Editing a nanobody against a DUF952 protein

The target was a DUF952 domain-containing protein from Bacteroidota, and the sequence used may represent just one domain of it.

Target sequence: MDKNIIFHITTAKDWQNALKKGRYSAASLDSEGFIHSSTAEQVTDTANRFFSGQKDLVLLCIDASAIRAPLKYEAPLNHHHANPKETGLYPHIYGVIHLDEVVEVLNFPHDEDELFRLDNIKGITKHL

Starting nanobody: QVQLQESGGGLVQAGGSLRLSCAVSGITASTYNSYWYRQAPGKQRELVAIIFTNGLTGYADSAKGRFTISRDNTKNTVYLQMDNLKPEDTAVYYCNAGRLGTRYWGQGTQVTVSS

Structure prediction before any mutation:
């Protein structure tokens, strides 16, 4: 019953590369020490703030209870570069994501107004 | 009642091939992610291969280029084709079906690769 799904936005290409490598890593792991992720309540805002105009995005649906890397809910450390209305703690994954920690991969299209919306994601409702 | 039944294990010489089968009953396998794990003596269980519900596949480094996961929806069965087997592949191989908070495990099948 207690489903603890968190979301990571990435490109279909990067996900395909992770499948070939046998694990997923993002550039932020090297540069910041962790992989960024979002709760269901955070993911749309994150997409529209940081991924606007990007195509071929996928949403990795990750079982937070199964993640092997340390998972910490933290405020954005670079507050001066963040949205001033950010009020929540974000899940940060301090390590690679293993393939069996990803429970689903969903296409994340933007609409014709170039906005990302959860109701445009086929299959998302079973994760909310 | 959900059951996952592995078969196809056994003794094979290095360089040989085996095909493992996981017969699935009680659920429709294509609506779950399907996994093969293995556990060698004294080691932790490790992922070998995954096929997601959308059909994309992923492999551990040790399996790439040698192993192929597939699913036959008409037989509700998941396969692991293992080619060019090595002694290091000796392990009990487990089938798993999983999605959002739900996982089902098979009982395992022994694969032994002799040099």
């Amino acid at each position: 019953m207690d489903k603890n799904i968190i979301f990571h936005i990435t490109t279909a290409k990067d996900w395909q590369n992770a499948l070939k490598k046998g694990r997923y890593s993002a550039a932020s792991l090297d540069s910041e020490g962790f992989i960024h992720s979002s709760t269901a309540e955070q993911v749309t805002d994150t997409a529209n703030r940081f991924f606007s105009g990007q195509k071929d995005l996928v949403l990795l649906c990750i079982d937070a209870s199964a993640i092997r890397a340390p998972l910490k809910y933290e405020a954005p450390l670079n507050h001066h570069h963040a949205n001033p209305k950010e009020t929540g703690l974000y899940p940060h994954i301090y390590g690679v994501i293993h393939l069996d920690e990803v429970v689903e991969v969903l296409n994340f299209p933007h609409d014709e107004d170039e906005l990302f919306r959860l109701d445009n994601i086929k299959g998302i409702t079973k994760h909310l | 009642q959900v059951q996952l039944q592995e078969s196809g294990g056994g003794l094979v010489q290095a360089g040989g091939s085996l095909r493992l089968s996981c017969a699935v009953s009680g659920i429709t396998a294509s609506t779950y992610n399907s996994y093969w794990y293995r556990q060698a003596p004294g080691k932790q269980r490790e992922l070998v291969a995954i096929i997601f519900t959308n059909g994309l596949t992923g492999y551990a480094d040790s399996a790439k280029g040698r192993f192929t996961i597939s699913r036959d929806n008409t037989k509700n069965t998941v396969y692991l084709q293992m080619d060019n087997l090595k002694p290091e592949d000796t392990a009990v191989y487990y089938c798993n079906a999983g999605r959002l908070g739900t996982r089902y495990w098979g009982q395992g099948t022994q694969v032994t690769v002799s040099s």

Residues are numbered sequentially along each chain, not by an antibody scheme. The site on the target included helix residues W15, L19, L99 and D100, loop residue V102, and strand residues I5 and V103. The starting nanobody met this surface with all three binding loops (CDR1 to CDR3) and part of its framework. All structures and outcomes here were computed, and none was measured.

Variant 1. The edit L56E replaced a CDR2 leucine that rested against target L19. Taken alone, this variant was predicted to bind more tightly than the starting design. The glutamate kept the contact with L19 and added hydrogen bonds to target W15 and Q16, probably because its carbon stem could still pack while its tip reached polar partners. L56E was carried forward.

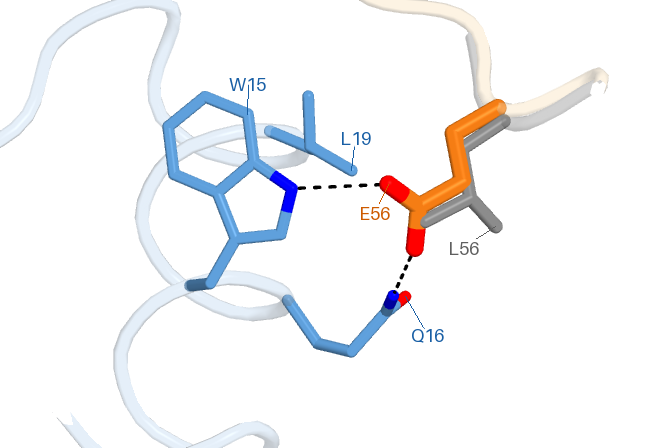
L56E beside target W15, Q16 and L19, with the old side chain in gray, the new one in orange and target residues in blue. Each close-up shows one of several predicted models, with close polar atoms joined by dashes; only those that persist from model to model count as bonds in the text.

Variant 2. E56Y replaced that glutamate, and L100Y replaced a CDR3 leucine lying against target I5 and D63. The modelled complex was far weaker than that of the best design so far, and both edits were dropped. Binder Y56 touched target W15, L19 and V105 without hydrogen bonding, while binder Y100 hydrogen-bonded to target K3 and H127. Binder F52 also lost contact with target L19. The lost bonds at position 56 may have outweighed the gains, but the two edits were not separated.

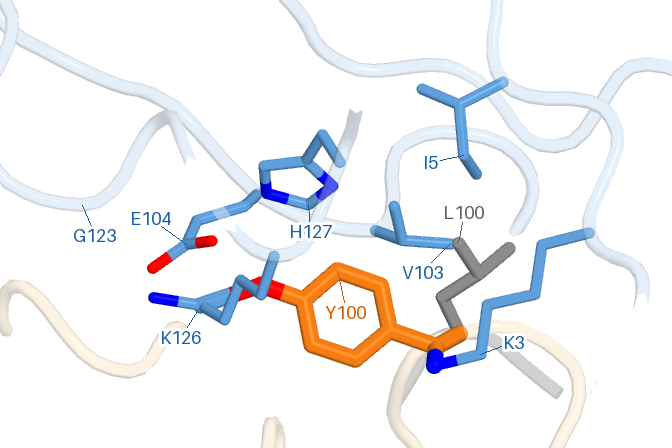
L100Y with nearby target residues, including K3, I5, K126 and H127.

Variant 3. N33Y changed a CDR1 asparagine that hydrogen-bonded to the backbone of target V103, and G58Y changed a CDR2 glycine that grazed target L19 and L99. Per the model, the pair probably lowered affinity sharply, and it was discarded. The binder could not be placed reliably, so there were no new contacts to read. Either large ring may have crowded a space that suited a smaller residue.

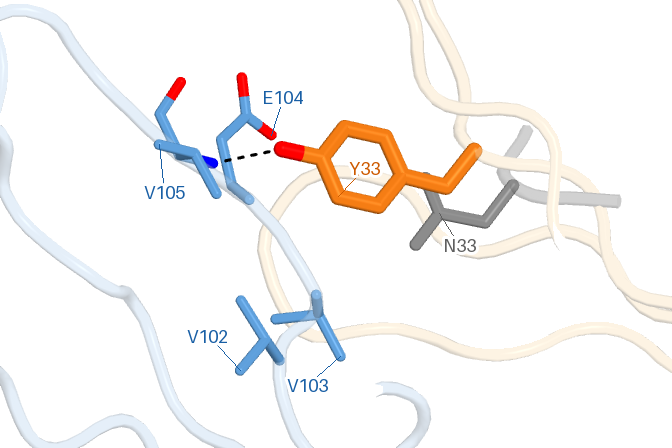
N33Y and the target stretch from V102 to V105.

Variant 4. Y35R removed a CDR1 tyrosine lying against target D100, while F52V shrank a CDR2 phenylalanine nestled among target W15, L19 and V102. Predicted binding dropped steeply, and neither edit was kept. No dependable arrangement of the complex emerged. Valine may have been too small for the hydrophobic patch, although the arginine could also have been responsible.

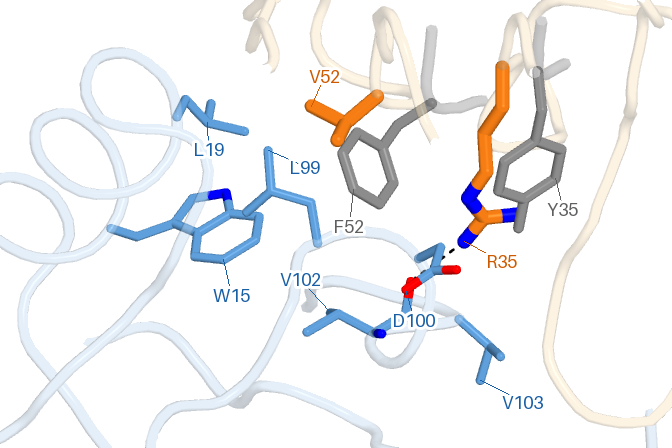
F52V and Y35R with target residues including W15, L19, D100 and V102.

Variant 5. R103K exchanged a CDR3 arginine that hydrogen-bonded to the backbone of target D100. With this edit in place, the binder was expected to hold the target about as before, so arginine stayed. The lysine found no lasting contact, which suggested that the original hydrogen bond contributed little.

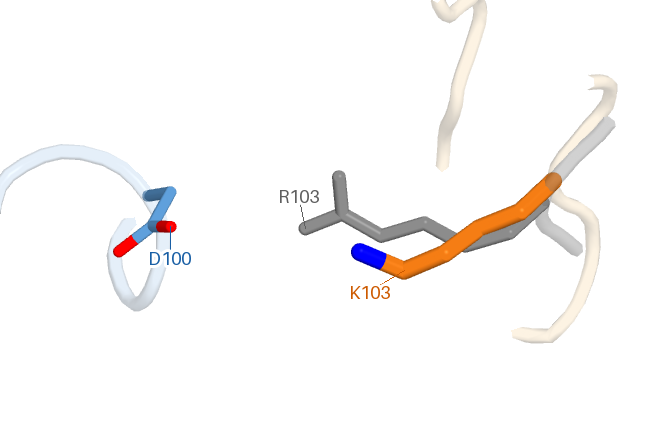
R103K near target D100.

Variant 6. N54G removed a CDR2 side chain that only brushed target V105. On the prediction, I counted it a loss for binding, and it was set aside. The glycine had no stable contact with the target, but so small a change in contacts hardly explained the result. Glycine may have made the loop more flexible and costlier to hold in its bound shape.

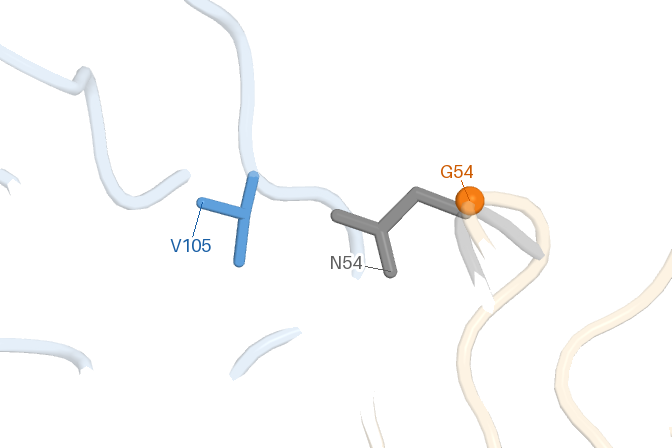
N54G near target V105.

Variant 7. F52S replaced the ring that sat among target W15, L19 and V102, and G58S added a side chain where the binder skimmed target L19 and L99. Taken as a whole, the variant was predicted to bind far less tightly than the best design so far and was rejected. Its position on the target was uncertain. As in variant 4, a small residue had replaced binder F52, hinting that the ring mattered, though each case included a second edit.

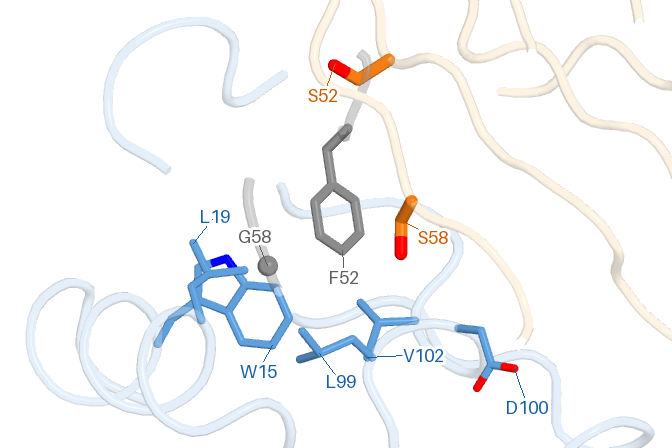
F52S and G58S with target W15, L19, L99, D100 and V102.

Variant 8. L100G stripped away the CDR3 side chain that touched target I5 and D63. The computed complex was about as tight as that of the best design so far, and leucine was retained. Glycine made only glancing contact with target D63, V103 and L128, so the leucine's packing had apparently been worth little.

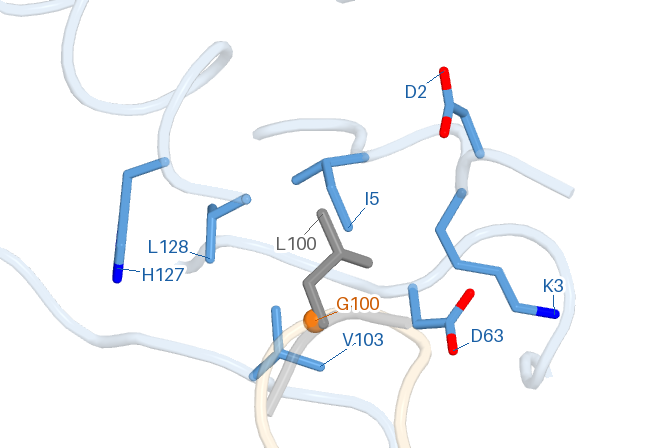
L100G with target residues including I5, D63, V103 and L128.

Variant 9. I50L altered a CDR2 residue resting on target L99, and E56R reversed the charge of the residue bonded to target W15 and Q16. According to the model, affinity probably fell a long way, so the pair was abandoned. Binder L50 still met target L99, but binder R56 lay against target Q16 and L19 without hydrogen bonds, and binder F52 lost target V102. One plausible cause was that arginine's side chain cannot accept a hydrogen bond from the tryptophan ring NH, although I50L may have contributed.

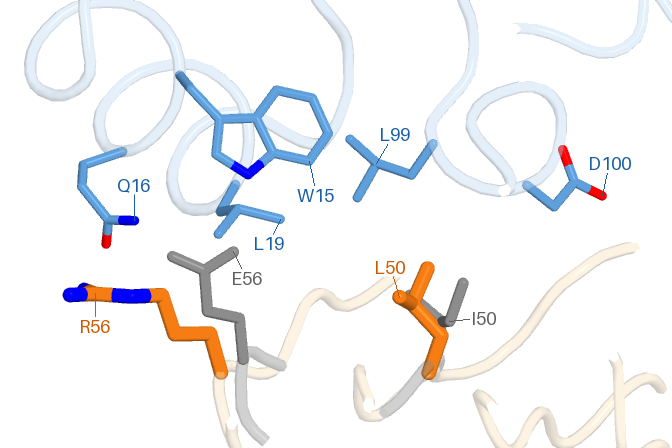
E56R and I50L with target W15, Q16, L19, L99 and D100.

Variant 10. F52Y added a hydroxyl to the ring among target W15, L19 and V102, and T57I changed a CDR2 residue at the fringe of target L19. Binding rose, per the model, and both edits were carried forward. Binder Y52 preserved the ring's contacts and gained a hydrogen bond to the backbone of target L99, while binder I57 remained peripheral. Binder L100 also picked up target V103 and L128. The added bond was an appealing explanation, but F52Y was never tested alone.

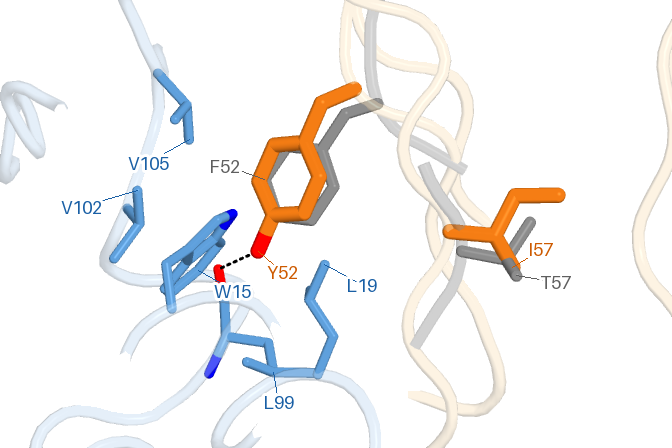
F52Y and T57I with target W15, L19, L99, V102 and V105.

Variant 11. E56F put a nonpolar ring in place of the glutamate that bonded to target W15 and Q16 and leaned on L19. Once edited, the binder was predicted to hold the target far more loosely, so glutamate stayed. The phenylalanine touched target W15, Q16, L19 and V105, and binder N54 gained a hydrogen bond to the V105 backbone. These gains apparently could not replace the glutamate's hydrogen bonds. Binder R99 also came close to the like-charged target K126, which may have added repulsion.

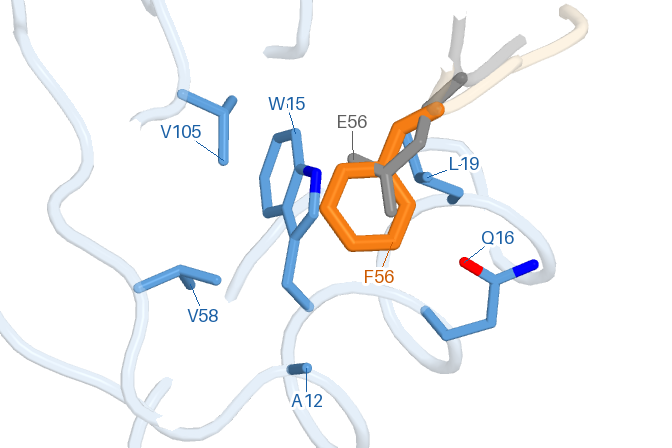
E56F with target residues including W15, Q16, L19 and V105.

Variant 12. Y35L replaced the tyrosine against target D100, and L100M replaced a leucine that by then touched target I5, V103, I124 and L128. Going by the prediction, I called the pair a winner for binding, and both edits were kept. Binder L35 scarcely reached target D100, while binder M100 spread across target K3, N4, I5, D63 and V103. Flexible methionine may have fitted that surface better, or the smaller residue at 35 may have eased the fit nearby.

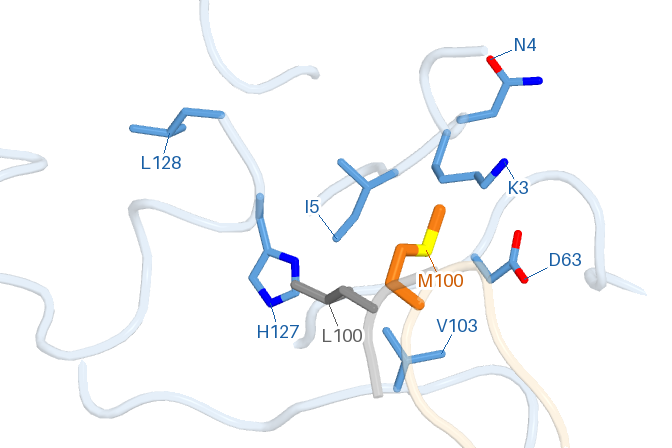
L100M with target residues including K3, N4, I5, D63 and V103.

Variant 13. G101Q added a side chain at a CDR3 position that had no consistent target contact. On its own, it left predicted binding about level with the best design so far and was not adopted. The glutamine reached target D63, but binder M100 gave up target N4, D63 and V103 while gaining K126. The neighbors seemed to trade contacts for no net benefit.

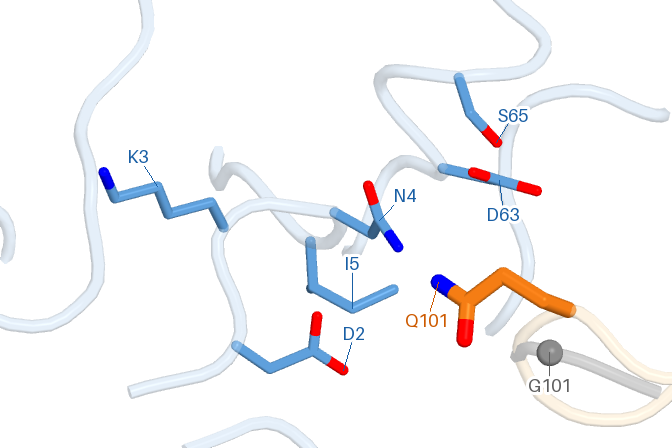
G101Q with target residues including K3, N4, I5 and D63.

Variant 14. I57M and Y59H changed CDR2 residues that made only faint contact, the first with target L19 and the second with target L19, G22 and L99. The modelled complex held about as tightly as before, and neither edit was taken up. The new residues skimmed the same partners, probably too lightly for the changes to matter.

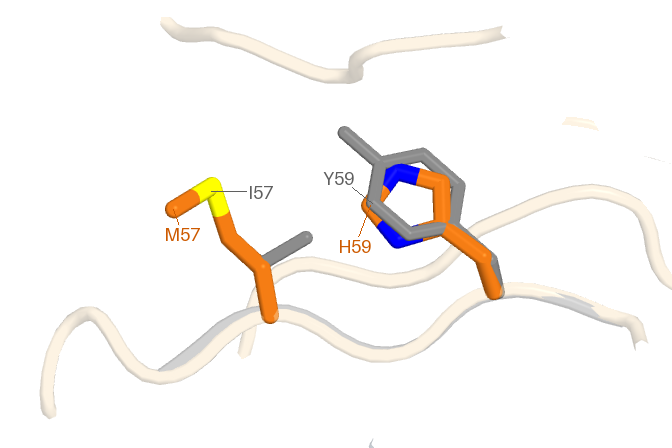
Y59H and I57M, with no target residue close enough to be drawn.

Variant 15. E56Q removed the charge, but kept the shape, of the glutamate that bonded to target W15 and Q16 and rested on L19. Per the model, this probably left affinity about unchanged, and glutamate was retained. Glutamine kept the W15 bond and the L19 contact but lost the bond to Q16. The bond to tryptophan therefore seemed more important than either the charge or the second bond.

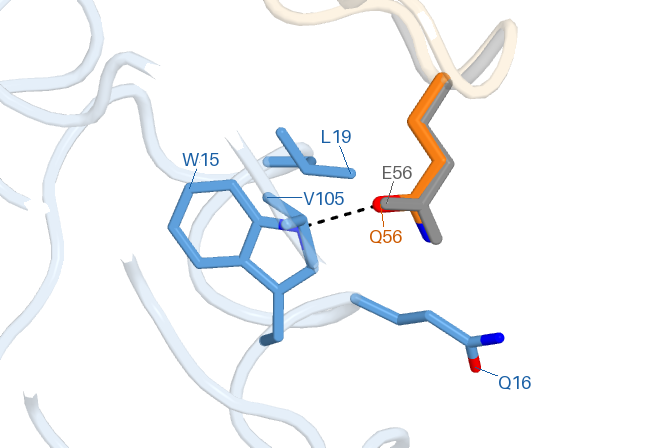
E56Q with target W15, Q16, L19 and V105.

The best design overall was variant 12, which carried Y35L, F52Y, L56E, T57I and L100M. It was predicted to bind far better than the starting nanobody, and its interface was modelled with confidence.

Final sequence: QVQLQESGGGLVQAGGSLRLSCAVSGITASTYNSLWYRQAPGKQRELVAIIYTNGEIGYADSAKGRFTISRDNTKNTVYLQMDNLKPEDTAVYYCNAGRMGTRYWGQGTQVTVSS

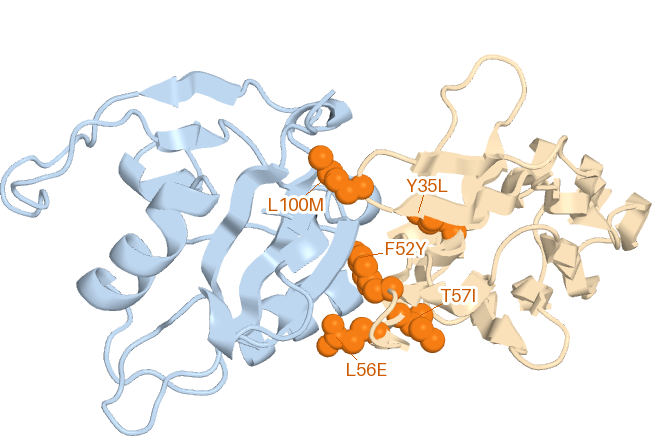
The final complex, with the target in pale blue, the binder in pale orange and side chains that differ from the start as orange spheres.

The predictions favored a binder whose CDR2 covered the target patch around W15 and L19 while also satisfying its polar groups. Binder position 56 gave the clearest lesson: glutamate or glutamine could pack on target L19 and hydrogen-bond to W15. Position 52 appeared to need an aromatic ring, with tyrosine also reaching the backbone of target L99. Leucine at 35 and methionine at 100 were favored as a pair. Around these, binder N33 bonded to the backbone of target V103, binder I50 covered target L99, and framework residues Y37, L47 and K64 met target D100 or K20, though none of these was tested alone.

The predictions argued against phenylalanine at binder position 56 and glycine at 54. Less certainly, because the edits came in pairs, they also argued against tyrosine or arginine at 56, small residues at 52, and tyrosines at 33 and 58. The edits tried at 59, 101 and 103 made little difference. Overall, they favored a well-placed hydrogen bond that preserved hydrophobic packing over a bulkier side chain that simply touched more of the target.